User: The target is the sigma 54 modulation protein / S30EA ribosomal protein from the PVC group.

Target sequence: MPIEVTIRHQNAAPGIKEYAELRAAKLMEQFPKIESVHVIVDVQRHLYEAEVVVQQKNLTAVGTKEHADSARAVIDTAAARAEKQLRKTLSKRVDAHTRNTDKK

Starting binder sequence: EKILVILSEPSARKARRARRRARRYLRRLARRVPARYYVPAYREGGYYIAYARVRVRGLSDEEVDAIFDEILDIFLEAAN

Predicted starting complex, target first:
Amino acid sequence: MPIEVTIRHQNAAPGIKEYAELRAAKLMEQFPKIESVHVIVDVQRHLYEAEVVVQQKNLTAVGTKEHADSARAVIDTAAARAEKQLRKTLSKRVDAHTRNTDKK
Amino acid sequence: EKILVILSEPSARKARRARRRARRYLRRLARRVPARYYVPAYREGGYYIAYARVRVRGLSDEEVDAIFDEILDIFLEAAN
């Protein structure tokens, strides 16, 4: 499966896995070259943390968020940070190719 | 708060440069904020990884994002 969700400490609120899967799918729709997205959610007592790892050919982007009382909030922030890393990396590669093709 | 930035490069030189530049920035940061950091560079398969793991305390999400952005920019510039 190109989308994988791991929930540590299985006392997670209902629907967290489904939410993580939907958020990962949104990333794959926005960036068609993504090969996999892995969302890891952990909870201890009432504090959540999430890590989102995006894998593309020769490129890994990662985002994290810790110490929030909402699983959805940590997933959203972690995904947004992974997206920013991916977007900036792709933009730098495109800009470099554009400069190379503008030889005149 | 934990900040992770990763660079995957076919060039050992660029990965080591990324590590050096990120460590320089993080050393300066640690003088003014409570921060701890670990920035290894290593080979994984046919690629070289530069990886920054930073722990900061007492910062807003905006401040955390600014540090994340700076490390990412350093890595991407070093890989250029």

All structures and binding effects here are computed estimates, and none has been tested by experiment.

The first round is Asp65→Ala, in the binder's second helix, where the aspartate forms a salt bridge with the target's Arg81. What happens?

Advisor: The result is a predicted loss. Alanine only grazes Arg81, and with neither charge nor reach it cannot replace the salt bridge, which is the likely cost. The starting design remains the parent sequence.

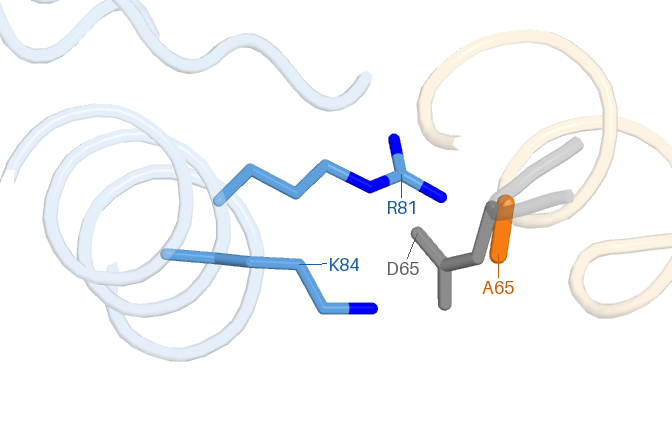
Asp65→Ala beside the target's Arg81 and Lys84, with the old side chain in gray, the new one in orange and target residues in blue. Here and below, any dashes link polar atoms that lie close in one sampled model; the text goes by what most predictions agree on, which may be fewer bonds.

User: In the same helix, the binder's Leu72 rests against the target's Gln85 and Lys88. What does Leu72→Trp do?

Advisor: It brings a large predicted loss and is not kept. Tryptophan touches the same residues and also reaches the target's Thr89. Elsewhere, binder Ile6 leaves target Thr60, while binder Glu1 and Leu4 pick up contacts. The bulky ring may shift how the binder sits, so extra contact need not mean a better fit.

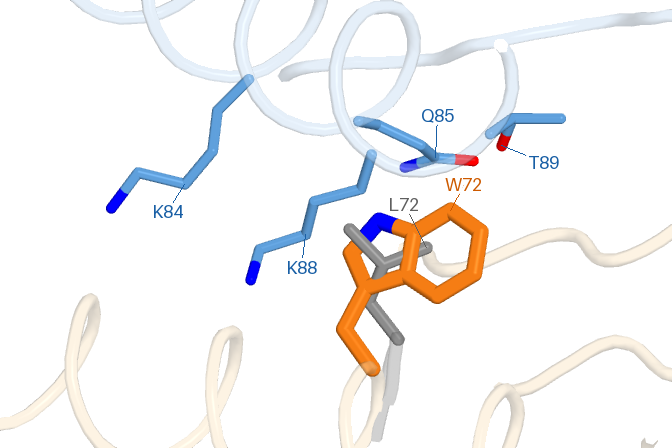
Leu72→Trp with the target's Lys84, Gln85, Lys88 and Thr89.

User: The binder's Asp69, also in that helix, makes salt bridges with the target's Lys84 and Lys88. How does Asp69→Trp fare?

Advisor: A large loss is predicted here too. Tryptophan lies against both lysines but cannot pair with their charges. Binder Ile6 also loses its backbone hydrogen bond with target Gln85, and binder Phe68 comes away from target Arg81. Nonpolar contact seems a poor substitute for the acid.

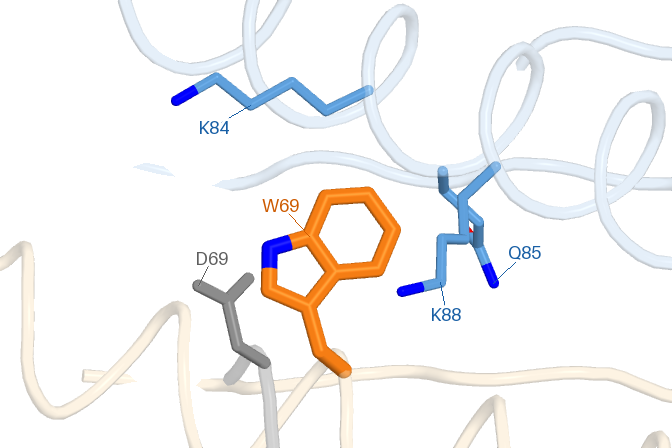
Asp69→Trp with the target's Lys84, Gln85 and Lys88.

User: What about Arg55→His? This arginine, on the binder's fourth strand, pairs with the target's Glu66.

Advisor: The prediction is essentially unchanged. The shorter, mostly neutral histidine holds no lasting contact with the target, which suggests that this salt bridge contributes little. The parent sequence keeps arginine.

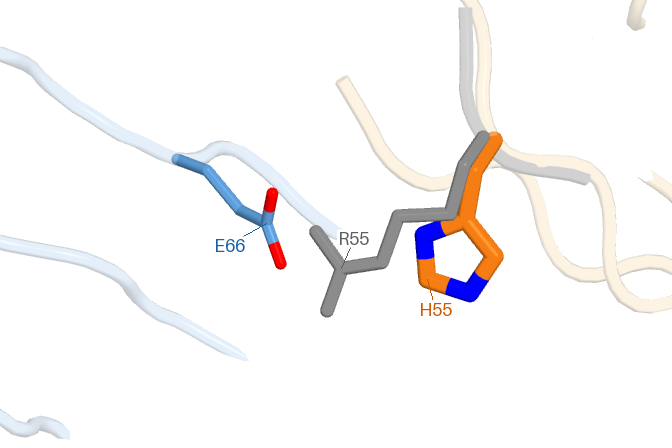
Arg55→His near the target's Glu66.

User: Back at the binder's Asp65, the partner of target Arg81, what comes of Asp65→Arg?

Advisor: The predicted loss is large. The binder can no longer be placed on the target with confidence, so there are no new contacts to describe. Alanine only removes the attraction, whereas arginine probably adds repulsion from Arg81. Aspartate stays.

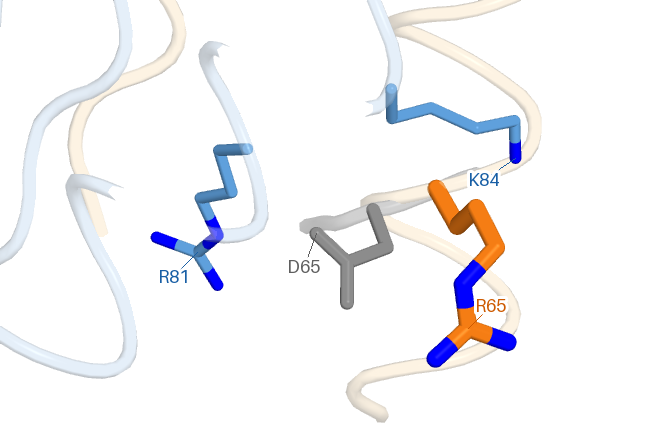
Asp65→Arg with the target's Arg81 and Lys84.

User: And Asp69→Lys, replacing the binder's acid between target Lys84 and Lys88?

Advisor: That also gives a large predicted loss, again without a reliable bound arrangement. A positive side chain between two lysines would be expected to repel them, so the substitution is dropped.

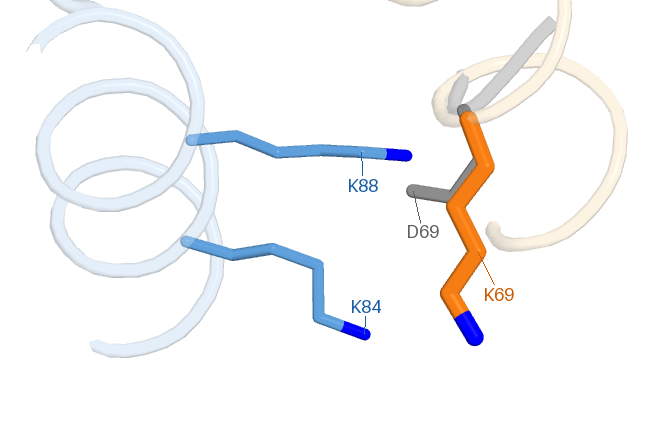
Asp69→Lys with the target's Lys84 and Lys88.

User: On the binder's first strand, Ile6 touches the target's Thr60 and Val62 and has a backbone hydrogen bond with Gln85. What is the effect of Ile6→Val?

Advisor: There is no appreciable predicted change. Valine retains the hydrogen bond but gives up the packing against Thr60 and Val62, so the extra carbon of isoleucine appears to matter little. The parent sequence stays as it is.

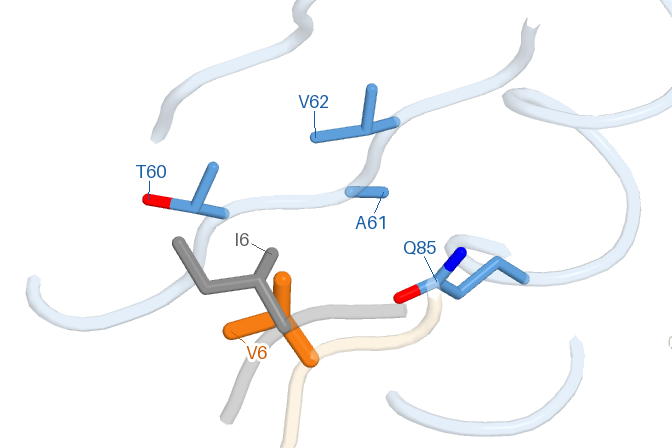
Ile6→Val with the target's Thr60, Ala61, Val62 and Gln85.

User: Farther along that strand, the binder's Ser8 only brushes the target's Asn58. How does Ser8→Arg compare?

Advisor: It comes out about level in the predictions and is not adopted. Arginine does lie against Asn58, but touching a neutral loop residue without gaining a charge partner probably adds little.

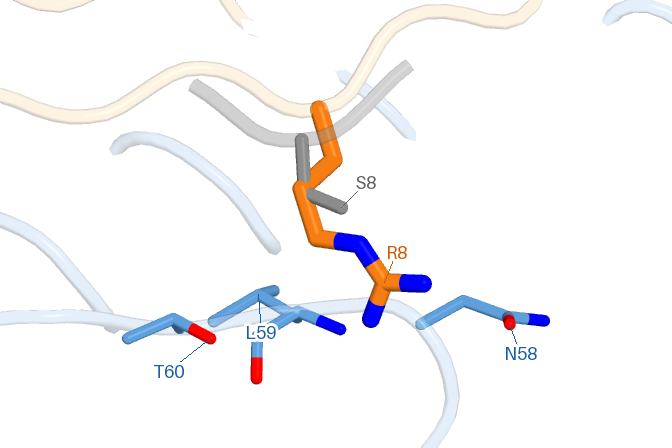
Ser8→Arg with the target's Asn58, Leu59 and Thr60.

User: What does Asp69→His do to the binder position that pairs with target Lys84 and Lys88?

Advisor: It leads to a predicted loss, milder than with tryptophan or lysine, and aspartate is retained. Histidine sits against Lys84 and hydrogen bonds to Lys88, while binder Glu1 gains packing on target Lys65. The three substitutions together suggest that a polar bond recovers some of the benefit, but negative charge suits the site best.

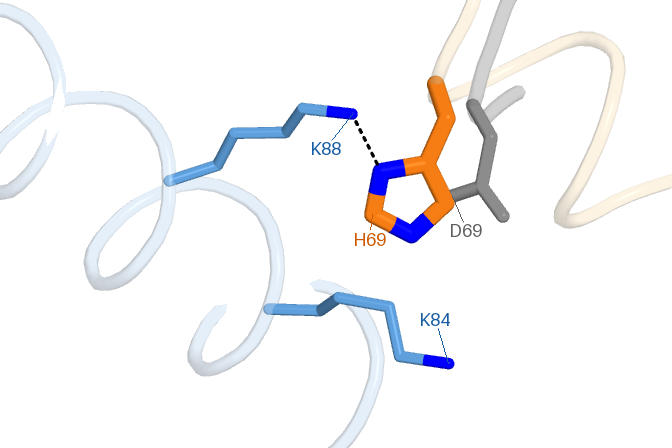
Asp69→His with the target's Lys84 and Lys88.

User: Late in the binder's second helix, Glu77 makes only glancing contact with the target's Lys92. What about Glu77→Asp?

Advisor: Predicted binding holds steady, so glutamate stays. Aspartate forms a salt bridge with Lys92, and binder Glu1 again settles against target Lys65. Both acids carry the same charge, and an exposed pairing at the edge of the interface may be worth little.

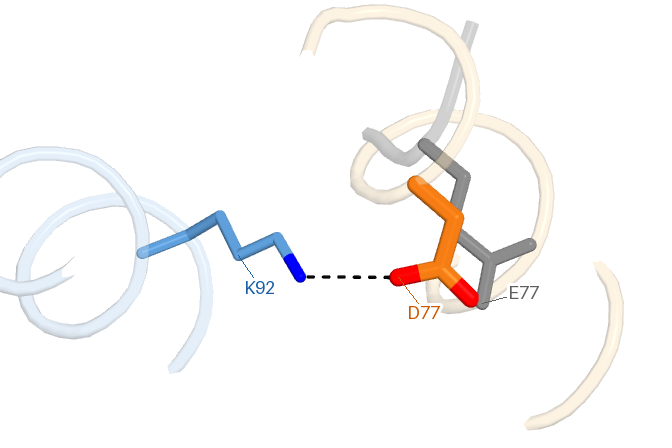
Glu77→Asp near the target's Lys92.

User: The binder's Leu4, in the first strand, lies against the target's Val62 and Thr64. How does Leu4→Ile turn out?

Advisor: This one is a predicted gain, and it becomes the parent sequence. Isoleucine keeps Val62, lets go of Thr64 and has a backbone hydrogen bond with target Gln85. Binder Glu1 packs against target Lys65, while binder Ile6 leaves Val62. Side chains branched near the backbone favor strands, so isoleucine may steady this segment. The hydrogen bond alone is a doubtful explanation, since it also appears with Leu72→Trp.

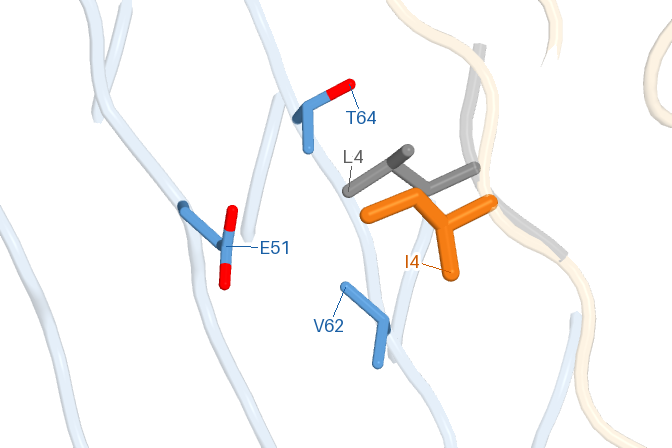
Leu4→Ile with the target's Glu51, Val62 and Thr64.

User: With Ile4 in place, what does Leu72→Lys do where the binder's leucine meets target Gln85 and Lys88?

Advisor: The predictions show a large loss, with no trustworthy placement of the binder. Lysine would bring positive charge next to Lys88 and remove a compact nonpolar surface. Taken with the tryptophan result, this suggests the site prefers a medium-sized hydrophobic residue. Leucine stays.

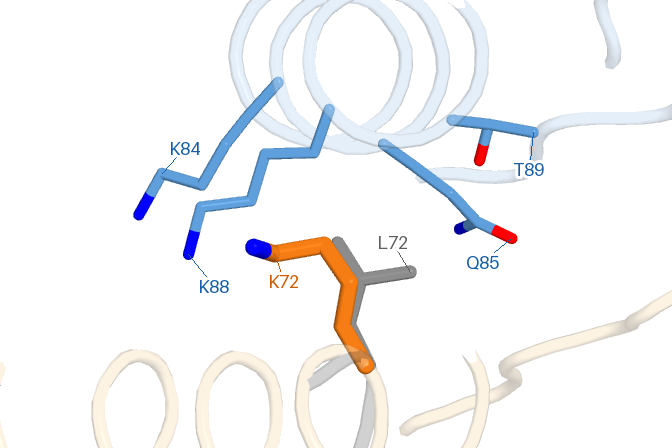
Leu72→Lys, overlaid on the pose of the parent sequence, with the target's Lys84, Gln85, Lys88 and Thr89.

User: Early in the second helix, the binder's Asp61 forms a salt bridge with the target's Lys65. What follows from Asp61→Ala?

Advisor: A large predicted loss follows, and the parent sequence is unchanged. Alanine makes no persistent contact with the target. The charge pair probably helps anchor this end of the helix.

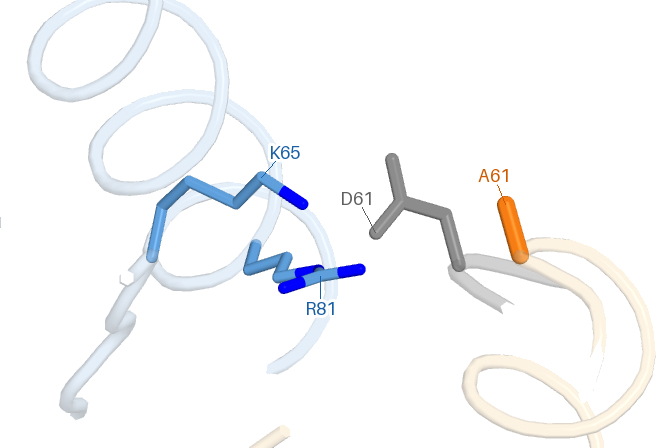
Asp61→Ala with the target's Lys65 and Arg81.

User: On the binder's fourth strand, Tyr47 both touches and hydrogen bonds to the target's Asn58. How does Tyr47→Gln do?

Advisor: It yields a predicted gain and joins Ile4 in the parent sequence. Glutamine still touches Asn58 but lacks the hydrogen bond, so the contacts do not explain the improvement. A smaller, flexible polar residue may simply fit more easily beside this loop.

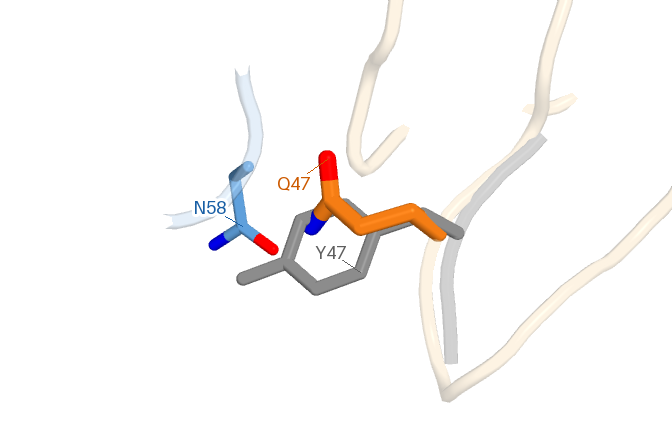
Tyr47→Gln beside the target's Asn58.

User: The binder's Lys2, in the first strand, now has a salt bridge with target Glu51 and a backbone hydrogen bond with Thr64. What does Lys2→Arg change?

Advisor: The predicted effect is negligible, and lysine stays. Arginine preserves both interactions and adds a salt bridge with target Glu66. Either positive residue seems adequate for this acidic patch.

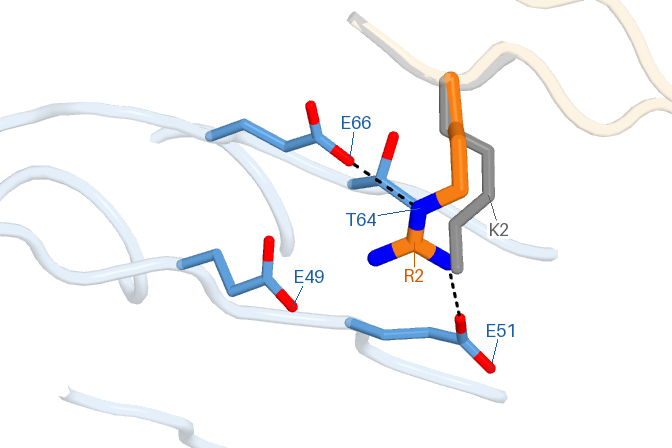
Lys2→Arg with the target's Glu49, Glu51, Thr64 and Glu66.

User: Returning to the binder's Asp61 and its salt bridge with target Lys65, what about Asp61→Gln?

Advisor: The outcome is a large predicted loss, so it is set aside. Glutamine hydrogen bonds to Lys65, and binder Ile6 regains contact with target Val62. Because the polar amide fares poorly just as alanine does, the negative charge is probably what counts.

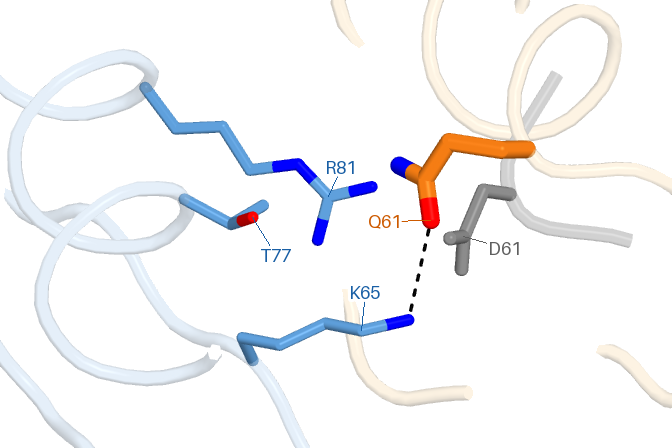
Asp61→Gln with the target's Lys65, Thr77 and Arg81.

User: In the middle of the second helix, the binder's Phe68 lies against the target's Lys84 and Gln85. What happens with Phe68→Asp?

Advisor: The substitution produces a predicted gain and enters the parent sequence. Aspartate hydrogen bonds to Gln85. Binder Asp69 trades its salt bridge with target Lys84 for one with Lys88, and binder Asp73 packs against Lys88. Meanwhile, binder Ile6 loses its backbone bond with Gln85, and binder Glu1 comes close to the like-charged target Glu66. The positive, polar target helix plausibly suits an acid better than an aromatic ring, although the rearranged neighbors may contribute.

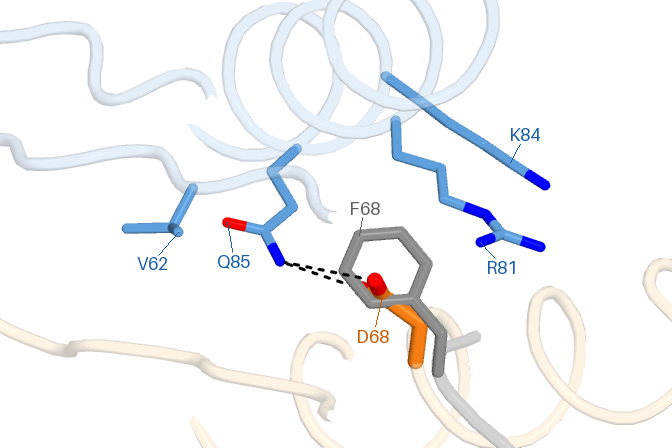
Phe68→Asp with the target's Val62, Arg81, Lys84 and Gln85.

User: On this parent sequence, binder Lys2 still pairs with target Glu51 and has its backbone bond with Thr64. How does Lys2→Arg fare here?

Advisor: Once more, the prediction hardly moves, and lysine is retained. Arginine keeps the backbone bond and forms salt bridges with the target's Glu49, Glu51 and Glu66. Exposed charge pairs compete with water, which may be why the additional ones bring no evident benefit.

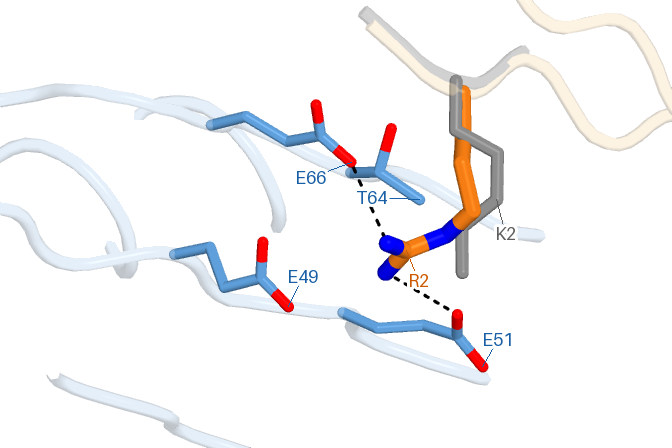
Lys2→Arg in the Asp68 background, with the target's Glu49, Glu51, Thr64 and Glu66.

User: Which design is best overall?

Advisor: The best carries Leu4→Ile + Tyr47→Gln + Phe68→Asp. It shows a large predicted gain over the start, and its interface is modeled with confidence.

Final binder sequence: EKIIVILSEPSARKARRARRRARRYLRRLARRVPARYYVPAYREGGQYIAYARVRVRGLSDEEVDAIDDEILDIFLEAAN

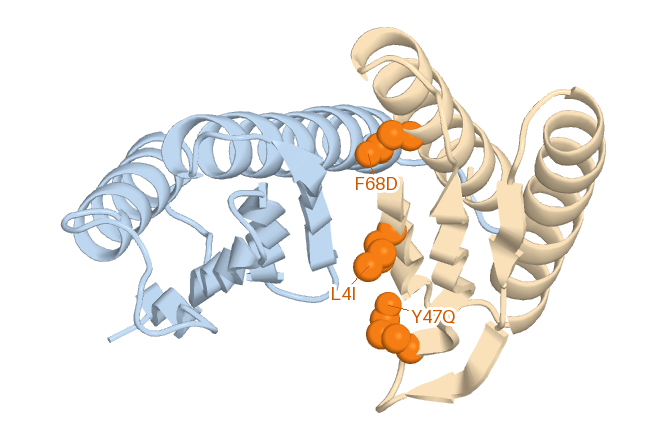
The whole final complex, with the target in pale blue, the binder in pale orange and side chains that differ from the start as orange spheres.

User: What does this target want from a binder?

Advisor: The predictions chiefly favor an acidic helix facing the target's positive surface. In the final model, binder Asp61 pairs with target Lys65 and Arg81, binder Asp65 with Arg81, and binder Asp69 with Lys88. Every replacement tried at these positions is a predicted loss. Binder position 68 also does better as aspartate, bonded to target Gln85, than as phenylalanine. Among these acids, position 72 favors a medium-sized hydrophobic residue, with leucine against target Gln85 and Lys88. Binder Asp73 and Leu76 extend the contact along this helix, but their importance is untested.

On the binder's strands, the predictions favor isoleucine at position 4 against target Val62 and glutamine at position 47 beside target Asn58. Position 2 accepts lysine or arginine, and positions 6, 8 and 55, like 77 in the helix, tolerate the substitutions tried.

They argue against removing the acids at binder positions 61, 65 and 69, placing positive charge at 65, 69 or 72, and putting tryptophan at 69 or 72. Extra contacts at the edges do not by themselves improve predicted binding.